Swapping side chains on a minibinder against YfbV

The target was YfbV, the terminus macrodomain insulation protein, from an uncultured Tolumonas species. Its site was a mostly helical surface, with hydrophobic patches interrupted by polar and positively charged side chains.

Target sequence: MKSFGKTLTHGSDYSSVWPSQPELAPIFPEQRVIYLLNWGKRIIPALIVLSGCLQLQWGNAAHWPTFIASCLFALSLPVQGYYWLGRRADTQLPPSLSRWYFDINQKMNCAPSVNRPSYFDLATTLRKAFEQLDRVFLFQ

Starting 66-residue minibinder: DRKIIIIIILFIEVQKTFYKMIKESEEFTENYFSGGKPDKKEDEKRFKKTLKKIIIILILALLVAL

All structures and binding outcomes here were computed, not measured in a laboratory. Each variant of the two-helix binder was built on the best design so far, the incumbent, and compared with it. Residues belong to the binder unless marked as the target's.

The first variant changed phenylalanine 47 to tyrosine and was predicted to outbind the starting design. Both rings, on the second helix, lay against target Arg32. A hydroxyl may suit that charged neighbourhood, although no new hydrogen bond appeared and contacts also shifted elsewhere. Tyr47 was carried forward.

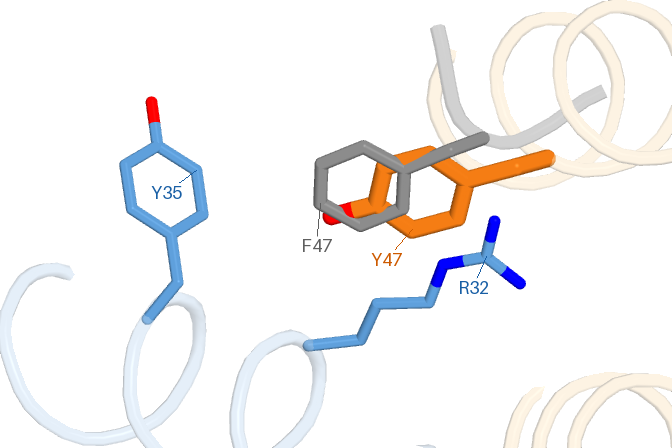
Phenylalanine 47 (gray) to tyrosine (orange), beside target Arg32 and Tyr35 (blue). Each close-up shows one of several predicted models, with close polar atoms joined by dashes; the text follows the consensus of the predictions, so the two can differ.

Glutamate 30 to arginine, glutamate 44 to serine and leucine 66 to alanine together came out worse than the incumbent in the prediction. Position 30 had no steady contact either way. Ser44 lost the salt bridge to target Arg32, and the terminal residue moved from target Ser51 to target Leu54. The missing charge pair was a plausible cause, but was not tested alone.

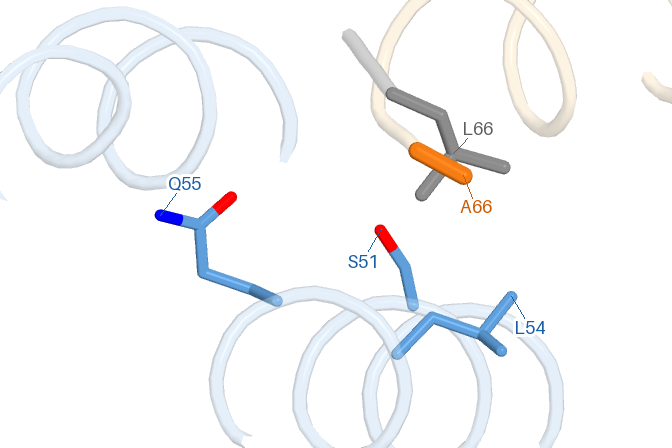
Leucine 66 to alanine, near target Ser51, Leu54 and Gln55.

The lysine 40 to arginine variant was modelled to bind about as tightly as the incumbent. Arginine reached target Pro26, where lysine had no steady partner, but the contact brought no evident benefit and the swap was dropped.

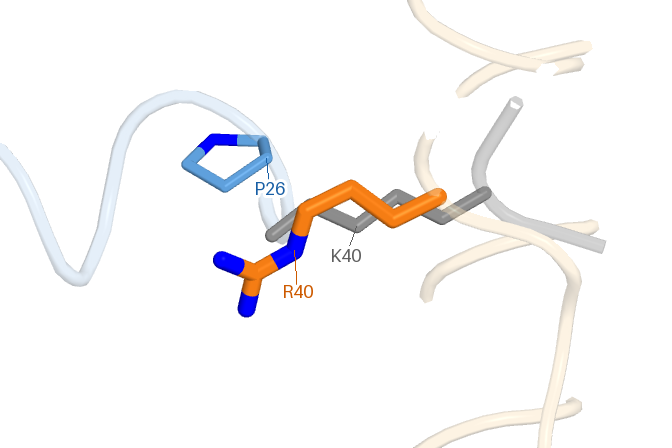
Lysine 40 to arginine, beside target Pro26.

With leucine 62 changed to aspartate, the binder was expected to hold the target just as firmly. A glancing contact with target Ser51 became a hydrogen bond, whose value may have been offset by the cost of stripping water from a carboxylate. Leu62 stayed.

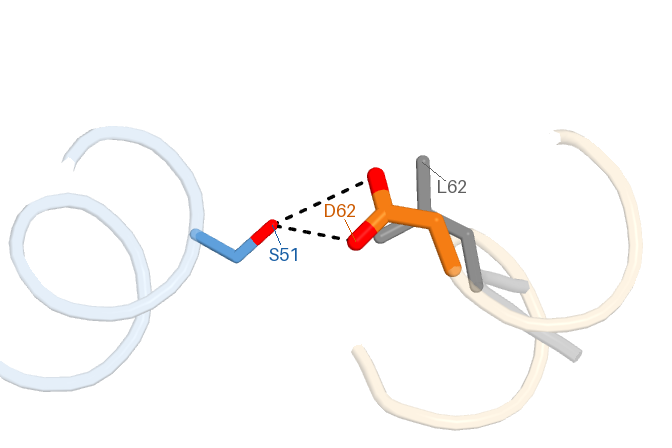
Leucine 62 to aspartate, beside target Ser51.

Changing glutamine 15 to asparagine seemed to leave predicted complex formation unaffected. On the first helix, the shorter amide stopped resting against target Gln80 but kept its hydrogen bond to it, suggesting that the extra packing mattered little. The incumbent kept Gln15.

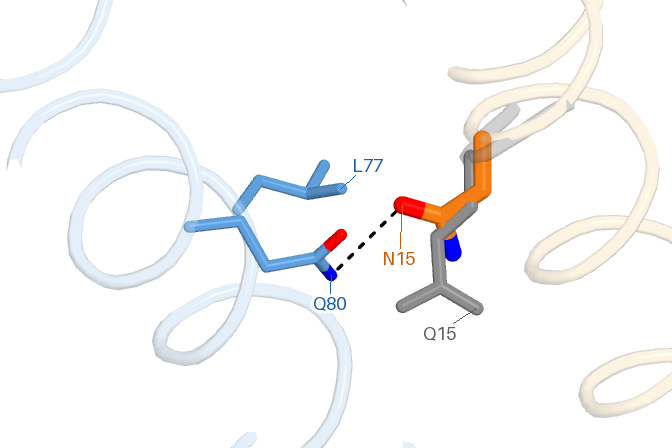
Glutamine 15 to asparagine, near target Leu77 and Gln80.

In a variant combining phenylalanine 33 to tryptophan, tyrosine 47 to phenylalanine and valine 64 to isoleucine, the computed interaction was disfavored. Phe33 had nestled among the target's Ile27, Phe28, Leu97 and Trp100, and the bulkier tryptophan kept only the latter pair. Ile64 lost a faint contact with target Thr66. Phe47 added contacts with the target's Tyr35 and Leu36 but undid the earlier successful swap, so tryptophan could not take all the blame.

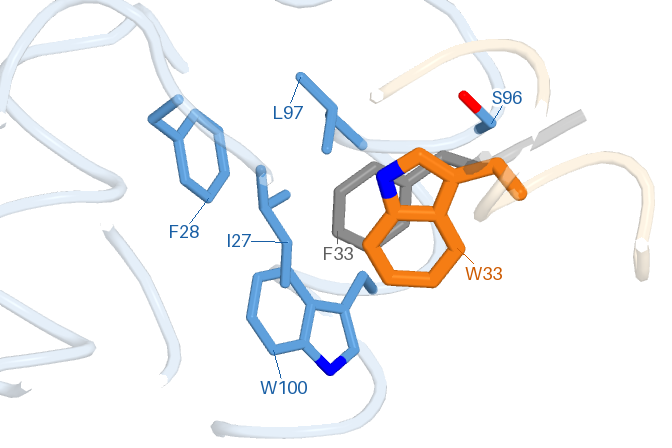
Phenylalanine 33 to tryptophan, among target Ile27, Phe28, Leu97 and Trp100.

A binder carrying tyrosine 19 to phenylalanine, methionine 21 to tryptophan and glutamate 26 to arginine was predicted to underperform the incumbent. Phe19 no longer brushed target Gln80, and Trp21 traded target Leu36 for the target's Pro29 and Val33. Arg26 gave up the salt bridge to target Arg88 and put a like charge nearby, a likely contributor among these first-helix swaps.

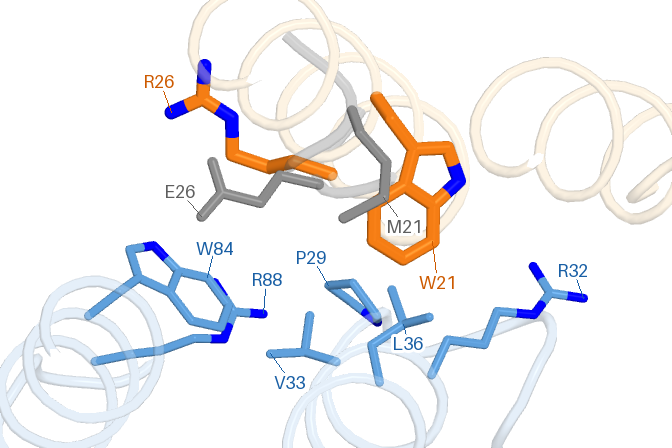
Methionine 21 to tryptophan and glutamate 26 to arginine, with target Pro29, Arg32, Val33, Leu36 and Arg88.

Pairing aspartate 43 to tyrosine with tyrosine 47 to phenylalanine gave a worse prediction than the incumbent. Tyr43 lay against the target's Pro26 and Arg32, replacing the salt bridge to that arginine with a hydrogen bond, while Phe47 added target Tyr35. The extra packing apparently could not make up for losing the charge, the Tyr47 hydroxyl, or both.

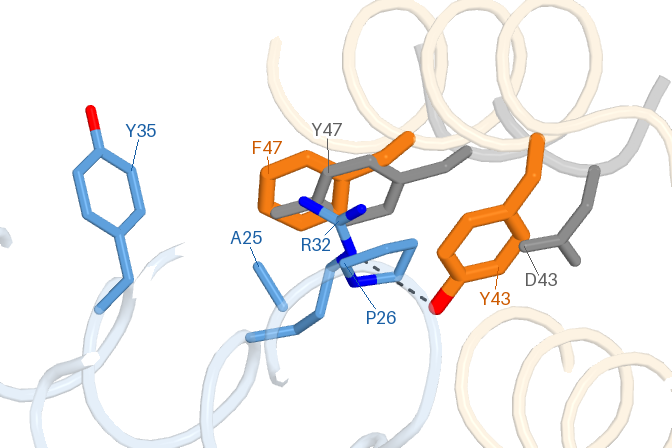
Aspartate 43 to tyrosine and tyrosine 47 to phenylalanine, near target Pro26, Arg32 and Tyr35.

The variant with tyrosine 19 to methionine and phenylalanine 28 to leucine was modelled to bind less tightly. Position 19 only grazed the target in either form. The binder's Phe28 had covered the target's Pro26 and Ile27, whereas leucine scarcely reached the proline. Aromatic rings stack well on proline, which may explain part of the loss. The incumbent still differed from the start only by Tyr47.

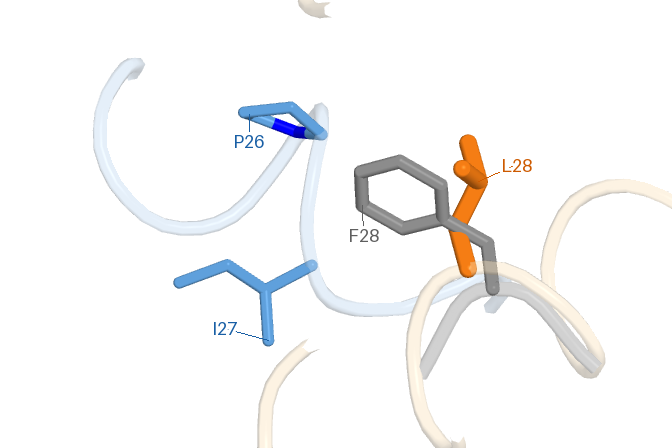
Phenylalanine 28 to leucine, beside target Pro26 and Ile27.

With leucine 62 to phenylalanine and leucine 66 to glutamine, the binder was expected to hold the target more firmly. Near the end of the second helix, Phe62 spread over the target's Leu47, Leu50 and Ser51, where leucine had only skimmed the serine. Gln66 turned a packing contact with target Ser51 into a hydrogen bond. The pair plausibly suited a greasy patch containing a hydroxyl, and both swaps joined the incumbent.

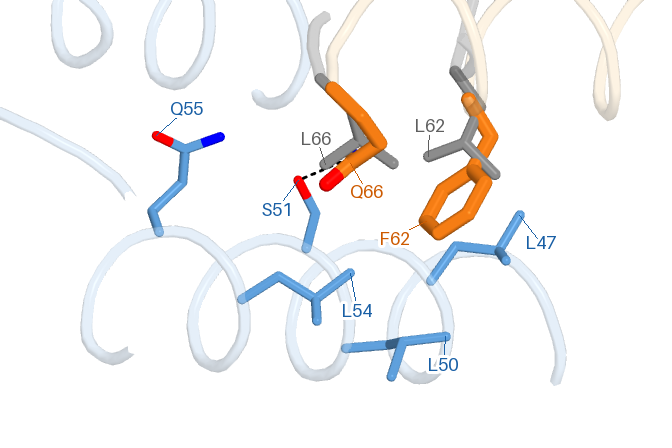
Leucine 62 to phenylalanine and leucine 66 to glutamine, with target Leu47, Leu50, Ser51 and Leu54.

Relative to that incumbent, phenylalanine 11 to histidine with isoleucine 57 to asparagine seemed to favor complex formation in the model. His11 kept the target's Phe73 and Ala74 but let go of its Leu77, and position 57 had no steady contact before or after. These local contacts did not explain the gain, though elsewhere Ile7 picked up the target's Thr66 and Ser70, and Leu58 reached target Ile44. Both swaps were kept.

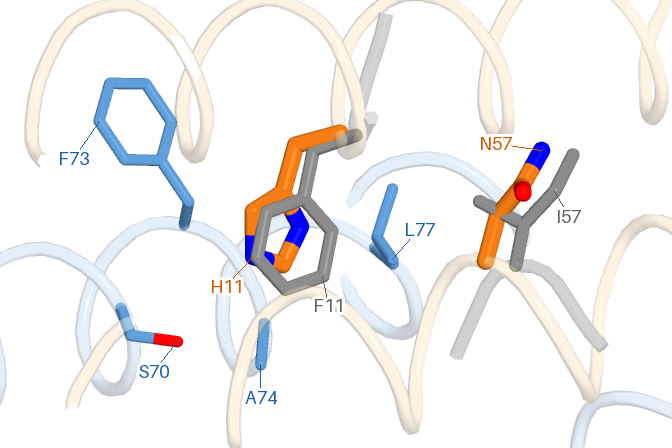
Phenylalanine 11 to histidine and isoleucine 57 to asparagine, with target Ser70, Phe73, Ala74 and Leu77.

Under the swaps phenylalanine 33 to lysine and glutamate 44 to lysine, the computed interaction was strongly disfavored. Lys33 retained only target Trp100 from its hydrophobic cluster, and the binder's nearby Phe28 came away from the target's Pro26 and Ile27. Lys44 lost the salt bridge to target Arg32. A charge in an oily pocket and another near an arginine could both have contributed to the large drop.

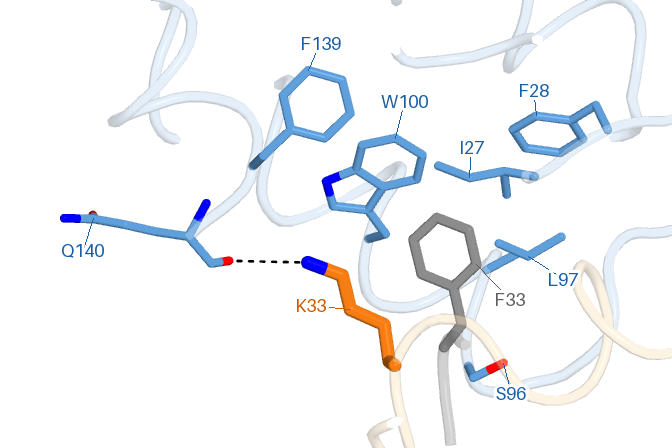
Phenylalanine 33 to lysine, among target Ile27, Phe28, Leu97 and Trp100.

A binder including isoleucine 12 to alanine and leucine 51 to valine was predicted to track the incumbent closely. Position 12 had no steady partner in either form, and Val51 held on to target Leu36 while losing target Tyr35. This trimming seemed tolerable, but neither swap was adopted.

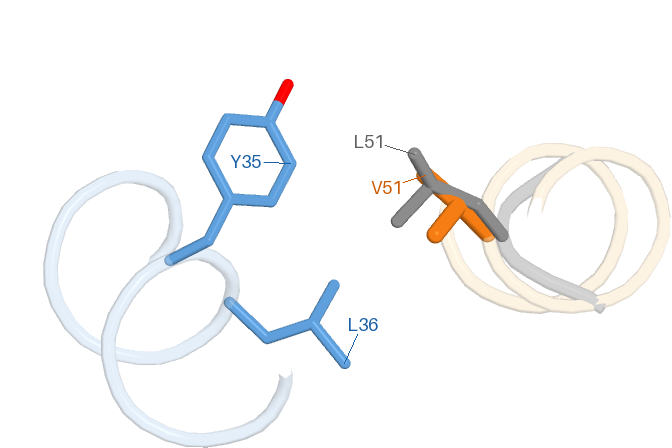
Leucine 51 to valine, beside target Tyr35 and Leu36.

Threonine 29 to glutamate plus isoleucine 55 to valine was computed to be roughly equivalent to the incumbent. Glu29 exchanged a hydrogen bond to the backbone of target Ile27 for a salt bridge to target Arg88, a hydrogen bond to target Tyr119 and added packing. Val55 still touched target Trp39. The richer contacts produced no clear net gain, and the incumbent stood.

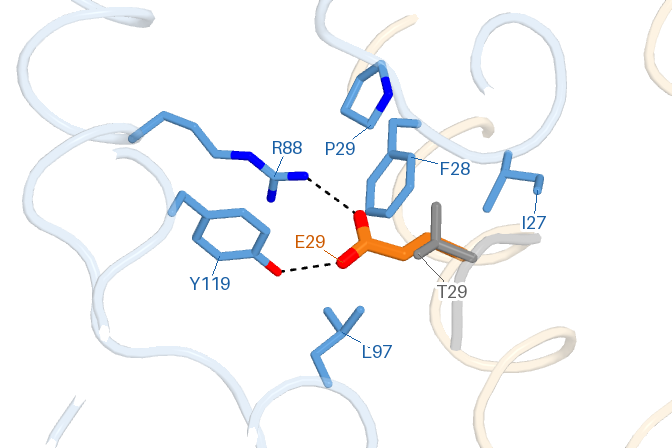
Threonine 29 to glutamate, near target Ile27, Arg88, Leu97 and Tyr119.

The variant combining threonine 29 to glutamate, lysine 40 to phenylalanine and isoleucine 55 to methionine was modelled to bind more tightly than the incumbent. Glu29 repeated those contacts, Phe40 settled on target Pro26, and Met55 stayed against target Trp39. Glu29 had only tied when paired with Val55, as had Arg40 when touching the same proline. The ring at 40, the longer chain at 55 or the combination may therefore have made the difference. All three were carried forward.

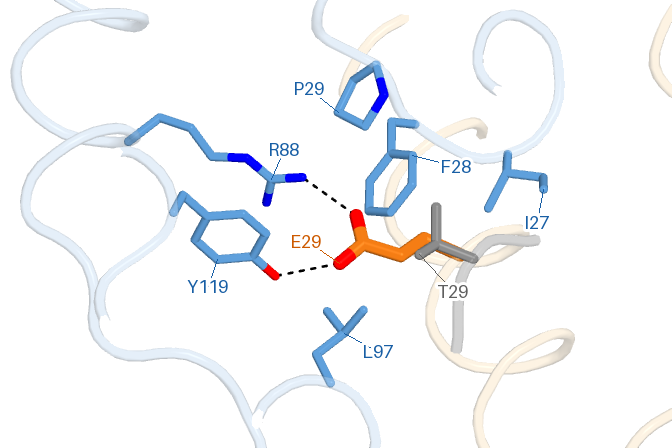
Threonine 29 to glutamate, with target Phe28, Arg88, Leu97 and Tyr119.

With valine 14 changed to alanine, the binder was expected to hold the target about as firmly. Alanine lost the contact with target Leu77, and Met21 and Leu58 shed some packing, at no apparent cost. Val14 remained.

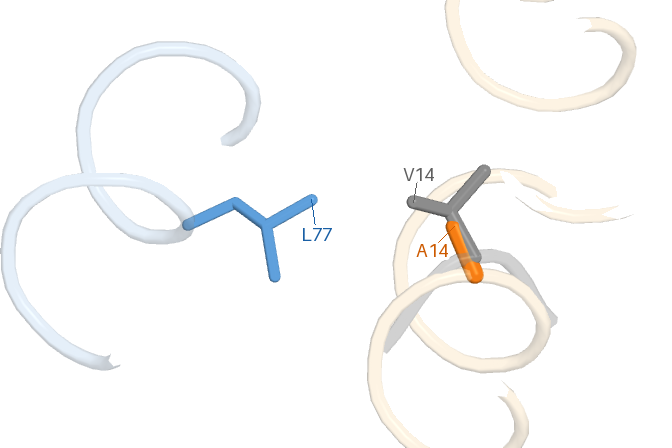
Valine 14 to alanine, beside target Leu77.

The best design overall carried His11, Glu29, Phe40, Tyr47, Met55, Asn57, Phe62 and Gln66. It was predicted to be far better than the start, with a confidently modelled interface.

Final sequence: DRKIIIIIILHIEVQKTFYKMIKESEEFEENYFSGGKPDFKEDEKRYKKTLKKIMINLILAFLVAQ

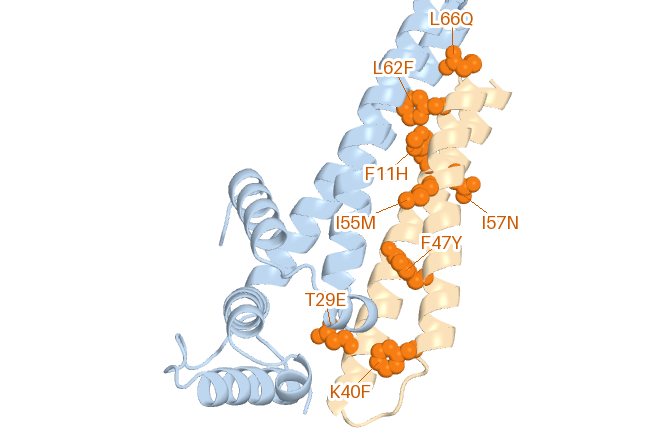
The final complex, with the target in pale blue, the binder in pale orange and side chains that differ from the start as orange spheres.

For this target, the predictions favored aromatic side chains on the hydrophobic patches: Phe33 among the target's Ile27, Phe28, Leu97 and Trp100, the binder's Phe28 and Phe40 against target Pro26, and Phe62 near target Leu47. Between them, nonpolar residues at 18, 21, 22, 51, 55 and 58 covered the surface around the target's Val33, Leu36 and Trp39, while histidine sufficed at 11.

They also favored acids facing the target's arginines, with 26 and 29 near target Arg88, and 43 and probably 44 near target Arg32, alongside tyrosine at 47. Amides at 15 and 66 supplied hydrogen bonds to the target's Gln80 and Ser51. Most of these preferences were inferred from grouped swaps or modelled contacts, and only Tyr47 improved the prediction as a lone swap. On that evidence, the changes to avoid were removing or reversing those acidic charges, shrinking the binder's Phe28, and replacing Phe33 with something charged or bulkier.